# Minibinder variants against the abasic site processing protein

Target, the abasic site processing protein: MCGRYYINDETAKEIEKLIRQINDSLLLACKERDVYPSGKAPVIIGQNDRMLAEEFTWGFPGFDKKGVIFNARSETALEKKTFRDSVKERRCIIPATGFYEWSEKKDKYFFRSPDHRVLLFAGFYRQYEGSERFVILTTQANASLEGIHHRMPLILEPEEAESWMFDSEATDILLHKKPGLLEKEVKGQLSLFD

Starting minibinder: GREAMIAAAREIAEENIAATSDPEVRQALRDIIAGLPGMSARHLEDVAIGLDILLMYLRGDPDGFDLRPVSDAEIAEFLRRLANQ

A model of the two together, with the target as the first chain:
């Protein structure tokens, strides 16, 4: 399951394009790193018909406030009490240069756009005790992940970003979209000591 | 409305009962159902969300869930706290 993604200065530039503003602090917020559950990362939210960049924490509180729920299946997110209101009212976009996935044999792969554009994950957010937290939607993996994993992030095309943010009638259609093919790179095998 | 919140929470609680065989967990869930009419709207919402998360855990259906295994005793204690908020 999609539990680690990568951001860098390319991510920052895509955020500036989506919010239609130059923002020098985004280079600091998108310092090259892997993002893990419970980590903070930039997300794009909608407010007053404008896209804004915010820094939210990845993951809703888990069972008994232990651990985090960091992905939600797009096929059933509207049926889950935990997710339903957020999907309807608090959608966000999570920009990422790429993401990682591990096969059952523990081979590590990095996925990105074939044309090297920043990926736009569909997600949603909710405030918990004064902290804004987000969840990334997942969908059935396409051929890009064949033999590796059966789920992938729900990835929006750039043309879908505005509808995802602002068109509540498009939500159900976009929740069921099939993402485009991805390029993969072998990164090695997960250590027995990880 | 409030009646719809009670009905939704009851349904989720009943689904949780169907998802476990532990007698203490099942009893804690029945106690929640019995108490629903007396709960505030905020309490009902918290109960519904807590039960929704528990159901995802019991069915093994969290799509991304970073949580250590929990015992039935821990689940029963959680449910009692949820009921007594």
């Amino acid at each position: 399951m999609c539990g680690r993604y990568y951001i860098n200065d390319e991510t920052a530039k895509e955020i500036e394009k989506l919010i239609r503003q130059i923002n020098d602090s985004l280079l600091l917020a998108c310092k090259e790193r892997d993002v893990y559950p419970s980590g903070k990362a930039p997300v794009i939210i909608g407010q007053n018909d404008r896209m804004l960049a915010e820094e939210f924490t990845w993951g809703f509180p888990g069972f008994d406030k232990k651990g985090v729920i960091f992905n939600a299946r797009s096929e059933t997110a509207l049926e889950k009490k935990t997710f339903r209101d957020s999907v309807k009212e608090r959608r966000c976009i999570i920009p990422a240069t790429g993401f990682y996935e591990w096969s059952e044999k523990k081979d590590k792969y990095f996925f990105r756009s074939p044309d090297h554009r920043v990926l736009l994950f569909a997600g949603f957010y909710r405030q918990y005790e004064g902290s804004e937290r987000f969840v990334i939607l997942t969908t059935q993996a396409n051929a890009s992940l064949e033999g590796i994993h059966h789920r992938m992030p729900l990835i929006l095309e750039p043309e879908e970003a505005e509808s995802w943010m602002f068109d509540s009638e498009a939500t159900d259609i976009l929740l069921h979209k099939k993402p485009g093919l991805l390029e993969k790179e072998v990164k090695g095998q997960l250590s027995l000591f990880d | 409305g409030r009646e719809a919140m009670i009905a939704a929470a009851r349904e989720i609680a009943e689904e949780n009962i169907a998802a476990t065989s532990d007698p203490e967990v099942r009893q804690a869930l029945r106690d929640i159902i019995a108490g629903l009419p007396g709960m505030s709207a905020r309490h009902l919402e918290d109960v519904a969300i807590g039960l929704d998360i528990l159901l995802m855990y019991l069915r093994g259906d969290p799509d991304g869930f970073d949580l250590r295994p929990v015992s039935d005793a821990e689940i029963a204690e959680f449910l009692r706290r949820l009921a007594n908020q």

Every structure and binding effect described here was predicted by computation, not measured.

## G64->Y

After G64->Y, the binder was predicted to bind far tighter. This loop glycine had made a backbone hydrogen bond with target F70. Tyrosine gave that up, but lay against target G62, F63, G67 and I69 and hydrogen-bonded to the F63 backbone.

Elsewhere, binder E45 and I49 reached target K81, binder P62 met target R73, and binder D63 left target T138. The ring probably helped by covering a surface that glycine could not, though these other shifts may have contributed. This variant became the current lead.

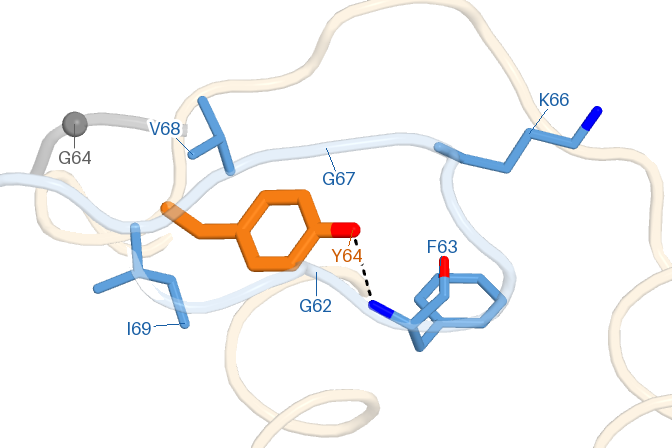
G64->Y near target G62, F63, G67 and I69, with the old binder laid onto the new pose, the old residue in gray, the new one in orange and target residues in blue. Each close-up shows one of several predicted models, with close polar atoms joined by dashes; only those that persist from model to model count as bonds in the text.

## E45->D

Predicted outcome of E45->D: it left the complex about as stable as before. In binder helix 3, either acid formed a salt bridge with target K81 and sat near the like charge of target D85. The shorter side chain apparently did the same job, and the lead kept E45.

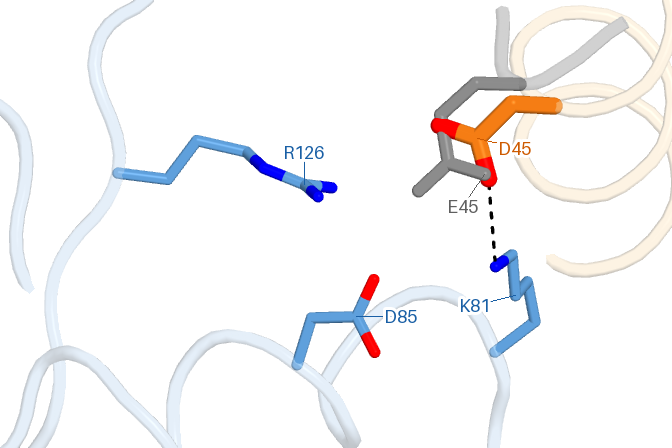
E45->D beside target K81, D85 and R126.

## D63->Y

The D63->Y variant bound the target far worse in the model. In the lead, this loop aspartate sat against target A72, R73 and F83, hydrogen-bonded to the R73 backbone, and formed salt bridges with R73 and K80.

Tyrosine merely rested against target R73, and binder D61 also lost its salt bridge with target K80. A bulky neutral ring presumably could not replace a compact acid in this positively charged spot. D63 stayed.

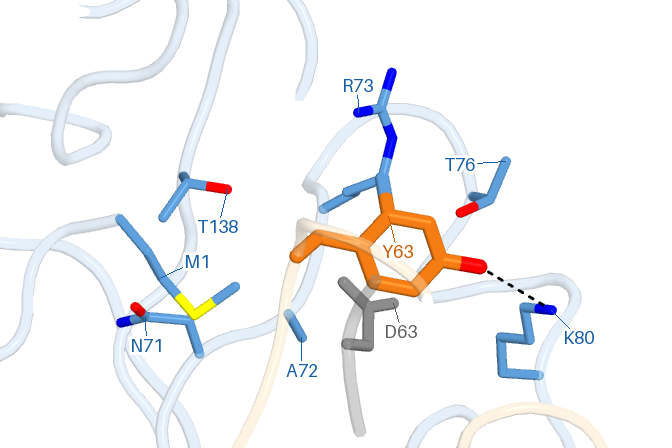
D63->Y with target A72, R73 and K80.

## D52->Y

My reading of the prediction was that D52->Y greatly weakened binding. From binder helix 3, D52 had leaned on target K81 and hydrogen-bonded to the backbone of K81 and T82, as well as to the T82 side chain. Aspartate is well suited to such a site, just ahead of a target helix.

The tyrosine variant could not be placed reliably on the target, so blaming the loss of those bonds is an inference. The change was dropped.

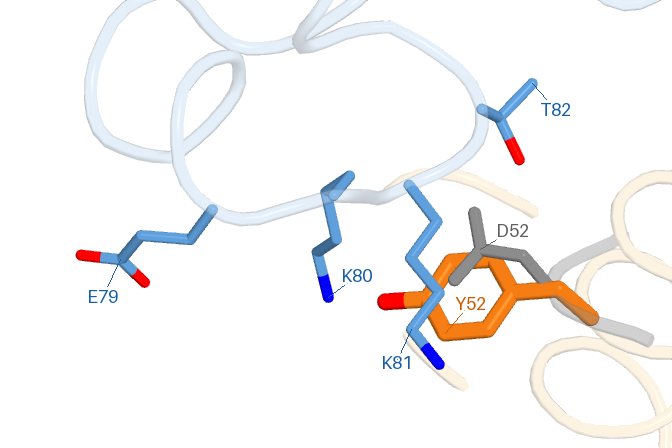
D52->Y near target K80, K81 and T82.

## D63->R

Here's what D63->R did to this binder: it sharply lowered predicted affinity. No trustworthy bound arrangement emerged, leaving no new contacts to inspect. The change replaced the acid paired with target R73 and K80 with a long, positive side chain, so repulsion and crowding were both plausible. The lead kept its aspartate.

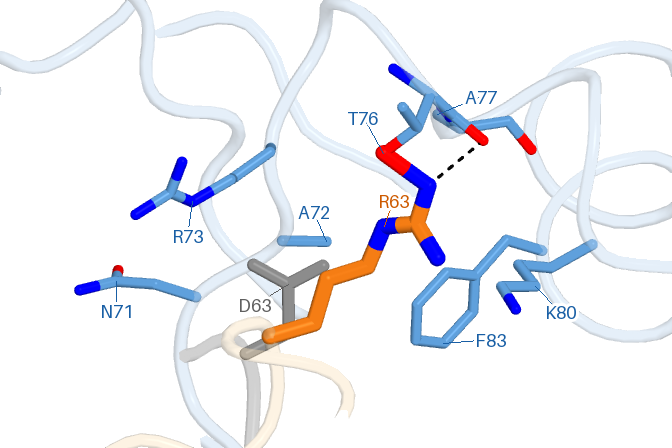
D63->R among target A72, R73, K80 and F83.

## D63->E

After D63->E, the binder was expected to bind far more loosely. Glutamate kept the charge but lost the aspartate's bonds to target R73 and K80, touching target M1 instead. The binder shifted, and its Y64 moved off target G62 toward F70, A72 and R73.

Negative charge alone was evidently insufficient, and one extra methylene seemed to spoil the fit. This change was not kept.

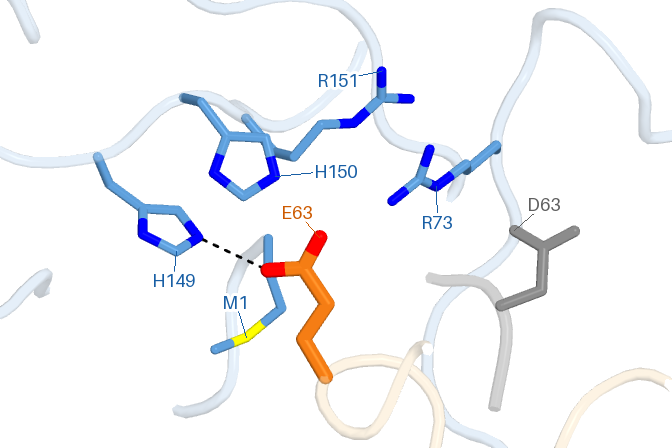
D63->E with target M1, R73 and R151, the old binder overlaid on the new pose.

## D63->I

Computed outcome of D63->I: it strongly destabilized the complex. Isoleucine only grazed target V68, I69 and F70, replacing none of the aspartate's polar contacts. The salt bridges from binder E45 to target K81 and from binder D61 to target K80 also went.

Together with the tyrosine, arginine and glutamate results, this suggested that the site needed both the charge and the short reach of D63, which remained in the lead.

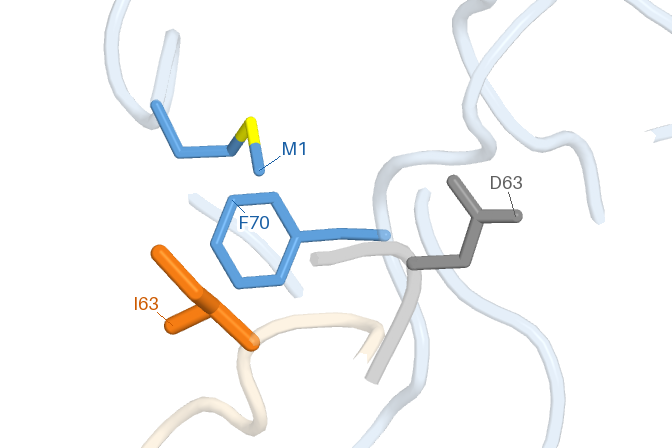
D63->I near target M1 and F70, the old binder overlaid on the new pose.

## Y64->F

The Y64->F variant was predicted to bind the target worse. Phenylalanine still covered target G62, F63, G67 and I69, but the hydrogen bond to the F63 backbone disappeared. Binder L67 also let go of target K66, and binder E45 lost its salt bridge with target K81.

Since the two rings differ only by a hydroxyl, that group probably added something beyond the ring's packing. Y64 was retained.

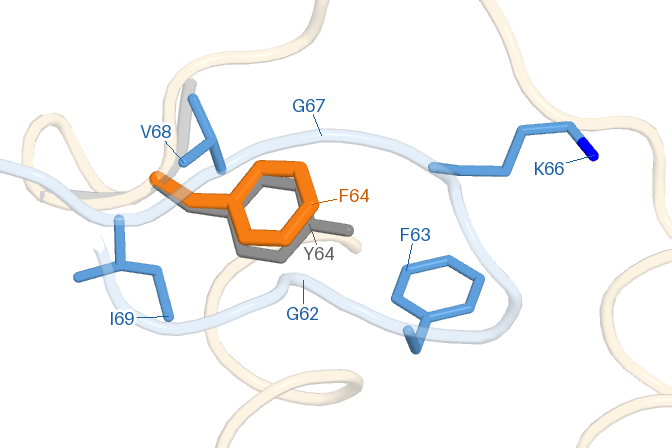
Y64->F against target G62, F63, G67 and I69.

## E74->Q

Going by the model, my guess was that E74->Q left binding about unchanged. E74, in binder helix 4, had formed a salt bridge with target K66, whereas glutamine hardly reached it. Binder Y64 gained a hydrogen bond to the K66 backbone as binder L67 lost one. Either the salt bridge was worth little or the rearrangement offset it. The lead stayed as it was.

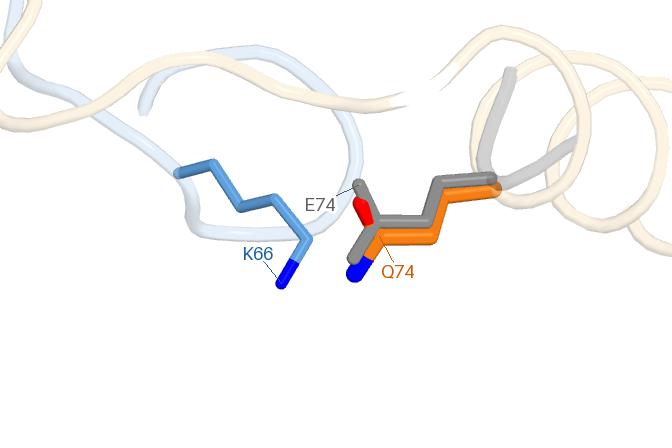
E74->Q beside target K66.

## D52->W

Here's what D52->W did in the prediction: it lowered affinity by a large margin. As with tyrosine, the model found no dependable way to seat the binder. A large aromatic group probably could neither fit beside target K81 and T82 nor reproduce the aspartate's hydrogen bonds, though these variants did not separate the two explanations. D52 stayed.

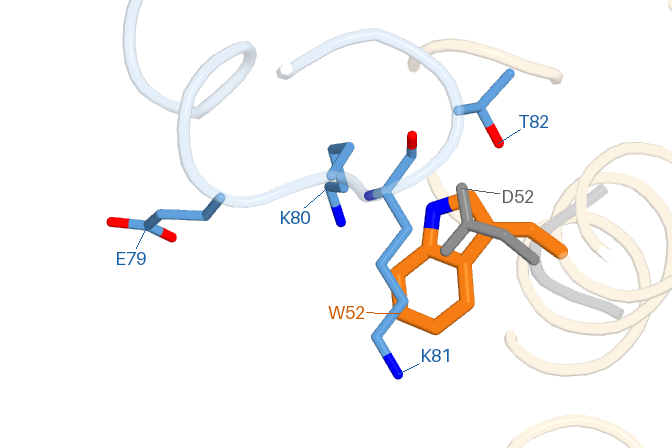
D52->W near target K80, K81 and T82.

## I53->Q

After I53->Q, the modelled binder bound tighter. Isoleucine in binder helix 3 had nestled against target G62, F63, I69 and T82. Glutamine kept the contacts with G62, F63 and I69 and added hydrogen bonds to the backbone of target P61 and F63. Nearby, binder Y64 and V70 picked up target D64, while some contacts with target K66 and G67 lapsed.

A polar side chain can pay its way in a packed site if it finds partners, and the target loop's backbone apparently supplied them. This variant became the current lead, carrying Y64 and Q53.

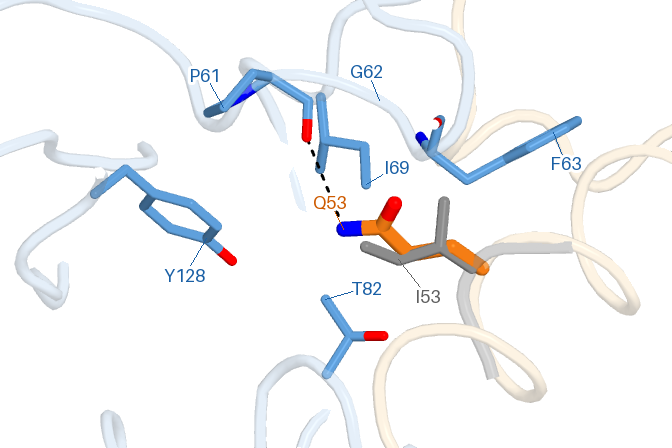
I53->Q with target P61, G62, F63, I69 and T82.

## E74->S

Predicted outcome of E74->S: it left the stability of the complex essentially unchanged. In this lead, binder E74 had no lasting contact with the target, and serine made none either. Binder L67 slipped off target K66 at no evident cost. As with glutamine, the acid looked dispensable, but the change offered no gain and was not carried forward.

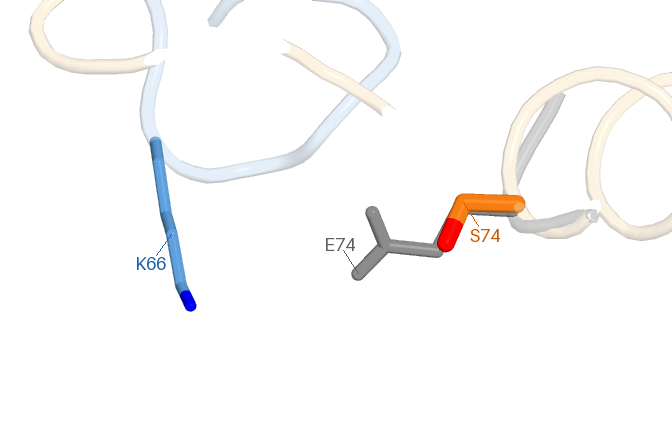
E74->S near target K66.

## L67->Y

The L67->Y variant was computed to bind the target about as well. Leucine in the binder loop had rested on target K66, and tyrosine only brushed it. The larger ring found no new surface to cover, which may explain why it added nothing. The lead kept L67.

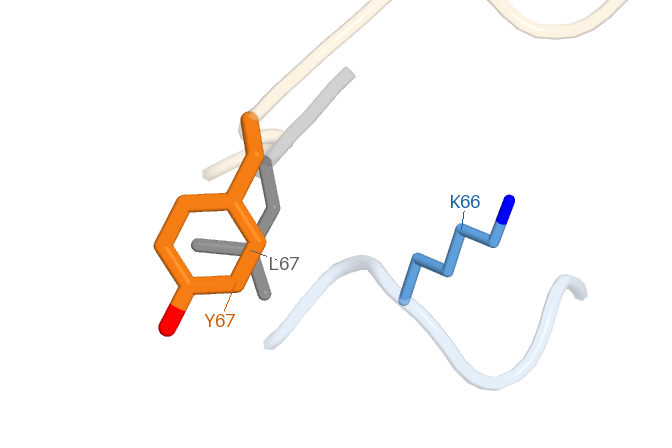
L67->Y beside target K66.

## A8->E

My take from the prediction was that A8->E strengthened binding. Alanine in binder helix 1 had made no consistent target contact, while glutamate formed salt bridges with target K81 and R84. Contacts around target D64, K66 and G67 also reshuffled, including loss of the hydrogen bond from binder Y64 to target D64.

The likeliest explanation was that a longer, negative side chain let this position reach a basic patch. The variant became the current lead, with E8 joining Q53 and Y64.

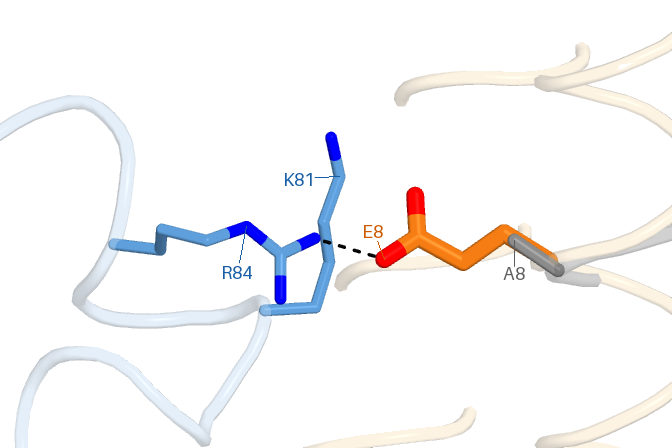
A8->E with target K81 and R84.

## Q53->I

Here's what Q53->I did to this binder: it lowered predicted affinity. The restored isoleucine touched target G62, F63, I69 and T82 just as glutamine had, but could not hydrogen-bond to the backbone of target P61 and F63. With the other contacts unchanged, this was good evidence that those bonds explained glutamine's advantage. Q53 stayed.

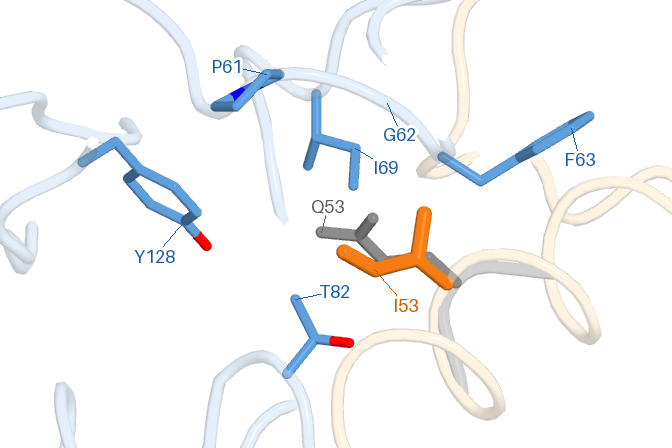
Q53->I among target P61, G62, F63, I69 and T82.

## F65->V

After F65->V, the binder was expected to bind as before. Both residues, in the binder loop, lay against target M1, V68 and F70 and made a backbone-to-backbone hydrogen bond with V68. That bond needs no ring, and a smaller hydrophobic side chain appeared sufficient for the packing. The lead retained F65.

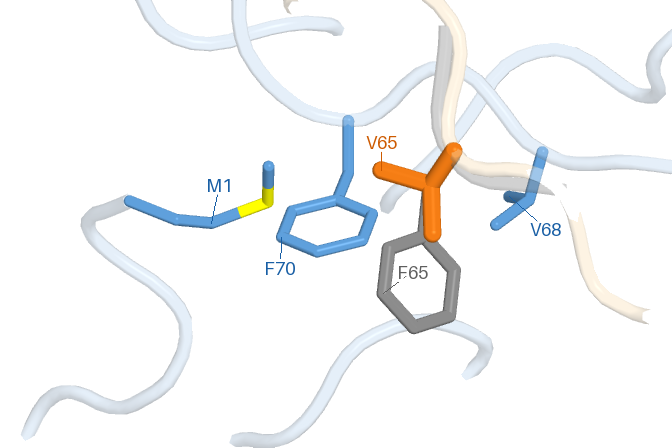
F65->V against target M1, V68 and F70.

## L67->V

Modelled outcome of L67->V: it left the complex about as stable. In this lead, leucine contacted target G67, while valine only skimmed K66 and G67. Neighboring contacts traded places, with binder V70 moving from target K66 to D64 and binder Y64 regaining its hydrogen bond to target D64. This region seemed to allow several comparable arrangements, and the change was not adopted.

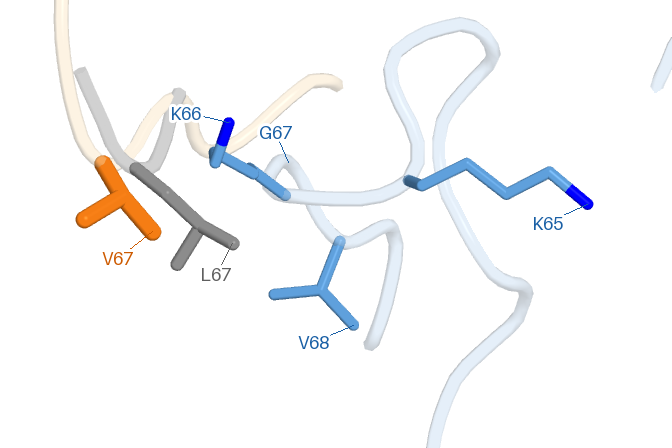
L67->V near target K66 and G67.

## L67->D

The L67->D variant bound the target about as well in the prediction. Aspartate lost leucine's contact with target G67 and found no stable partner, while binder R68 settled against target K66. With aromatic, small hydrophobic and acidic replacements all tolerated, the side chain at binder position 67 probably contributed little. The lead was unchanged.

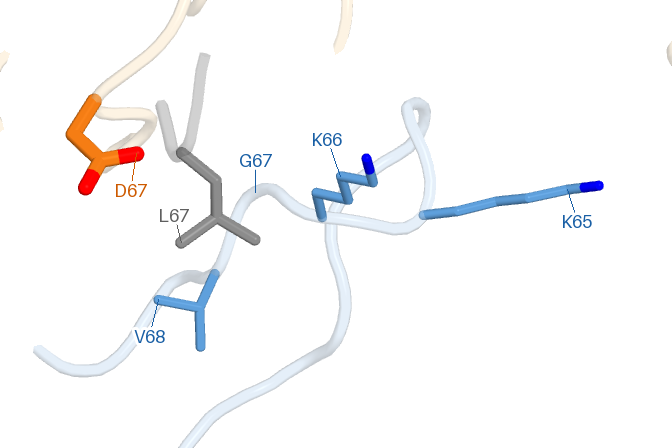
L67->D near target K65, K66, G67 and V68.

## The resulting design: A8->E/I53->Q/G64->Y

The best design overall carried A8->E/I53->Q/G64->Y. It was predicted to bind far better than the starting minibinder, with a confidently modelled interface.

Its sequence: GREAMIAEAREIAEENIAATSDPEVRQALRDIIAGLPGMSARHLEDVAIGLDQLLMYLRGDPDYFDLRPVSDAEIAEFLRRLANQ

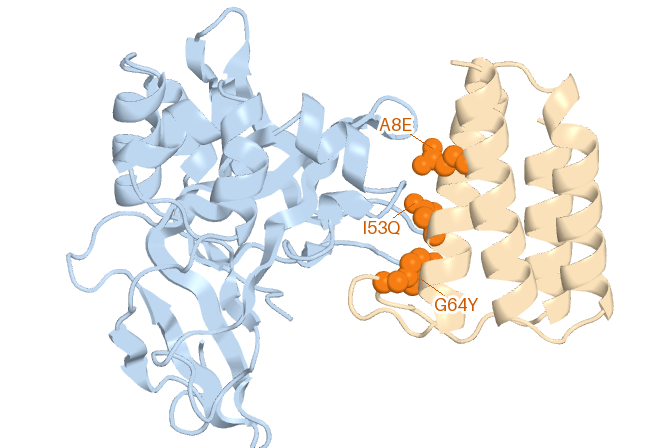
The whole final complex, with the target in pale blue, the binder in pale orange and the side chains that differ from the start as orange spheres.

## What this target wants from a binder

The predictions favor aspartate at binder positions 52 and 63. D52 hydrogen-bonded to target K81 and T82, while D63 fitted between target R73 and K80. They also favor glutamate at binder position 8, within reach of target K81 and R84.

Along the target loop from P61 to I69, they favor side chains that both pack and hydrogen-bond to the backbone: glutamine over isoleucine at binder position 53, and tyrosine over phenylalanine or glycine at 64.

Other binder positions were more forgiving. Either acid served at 45, valine matched phenylalanine at 65, and 67 and 74 tolerated every replacement tried. The predictions argue against large aromatics at 52, removing the hydrogen-bonding groups at 53 and 64, and replacing D63, even with glutamate.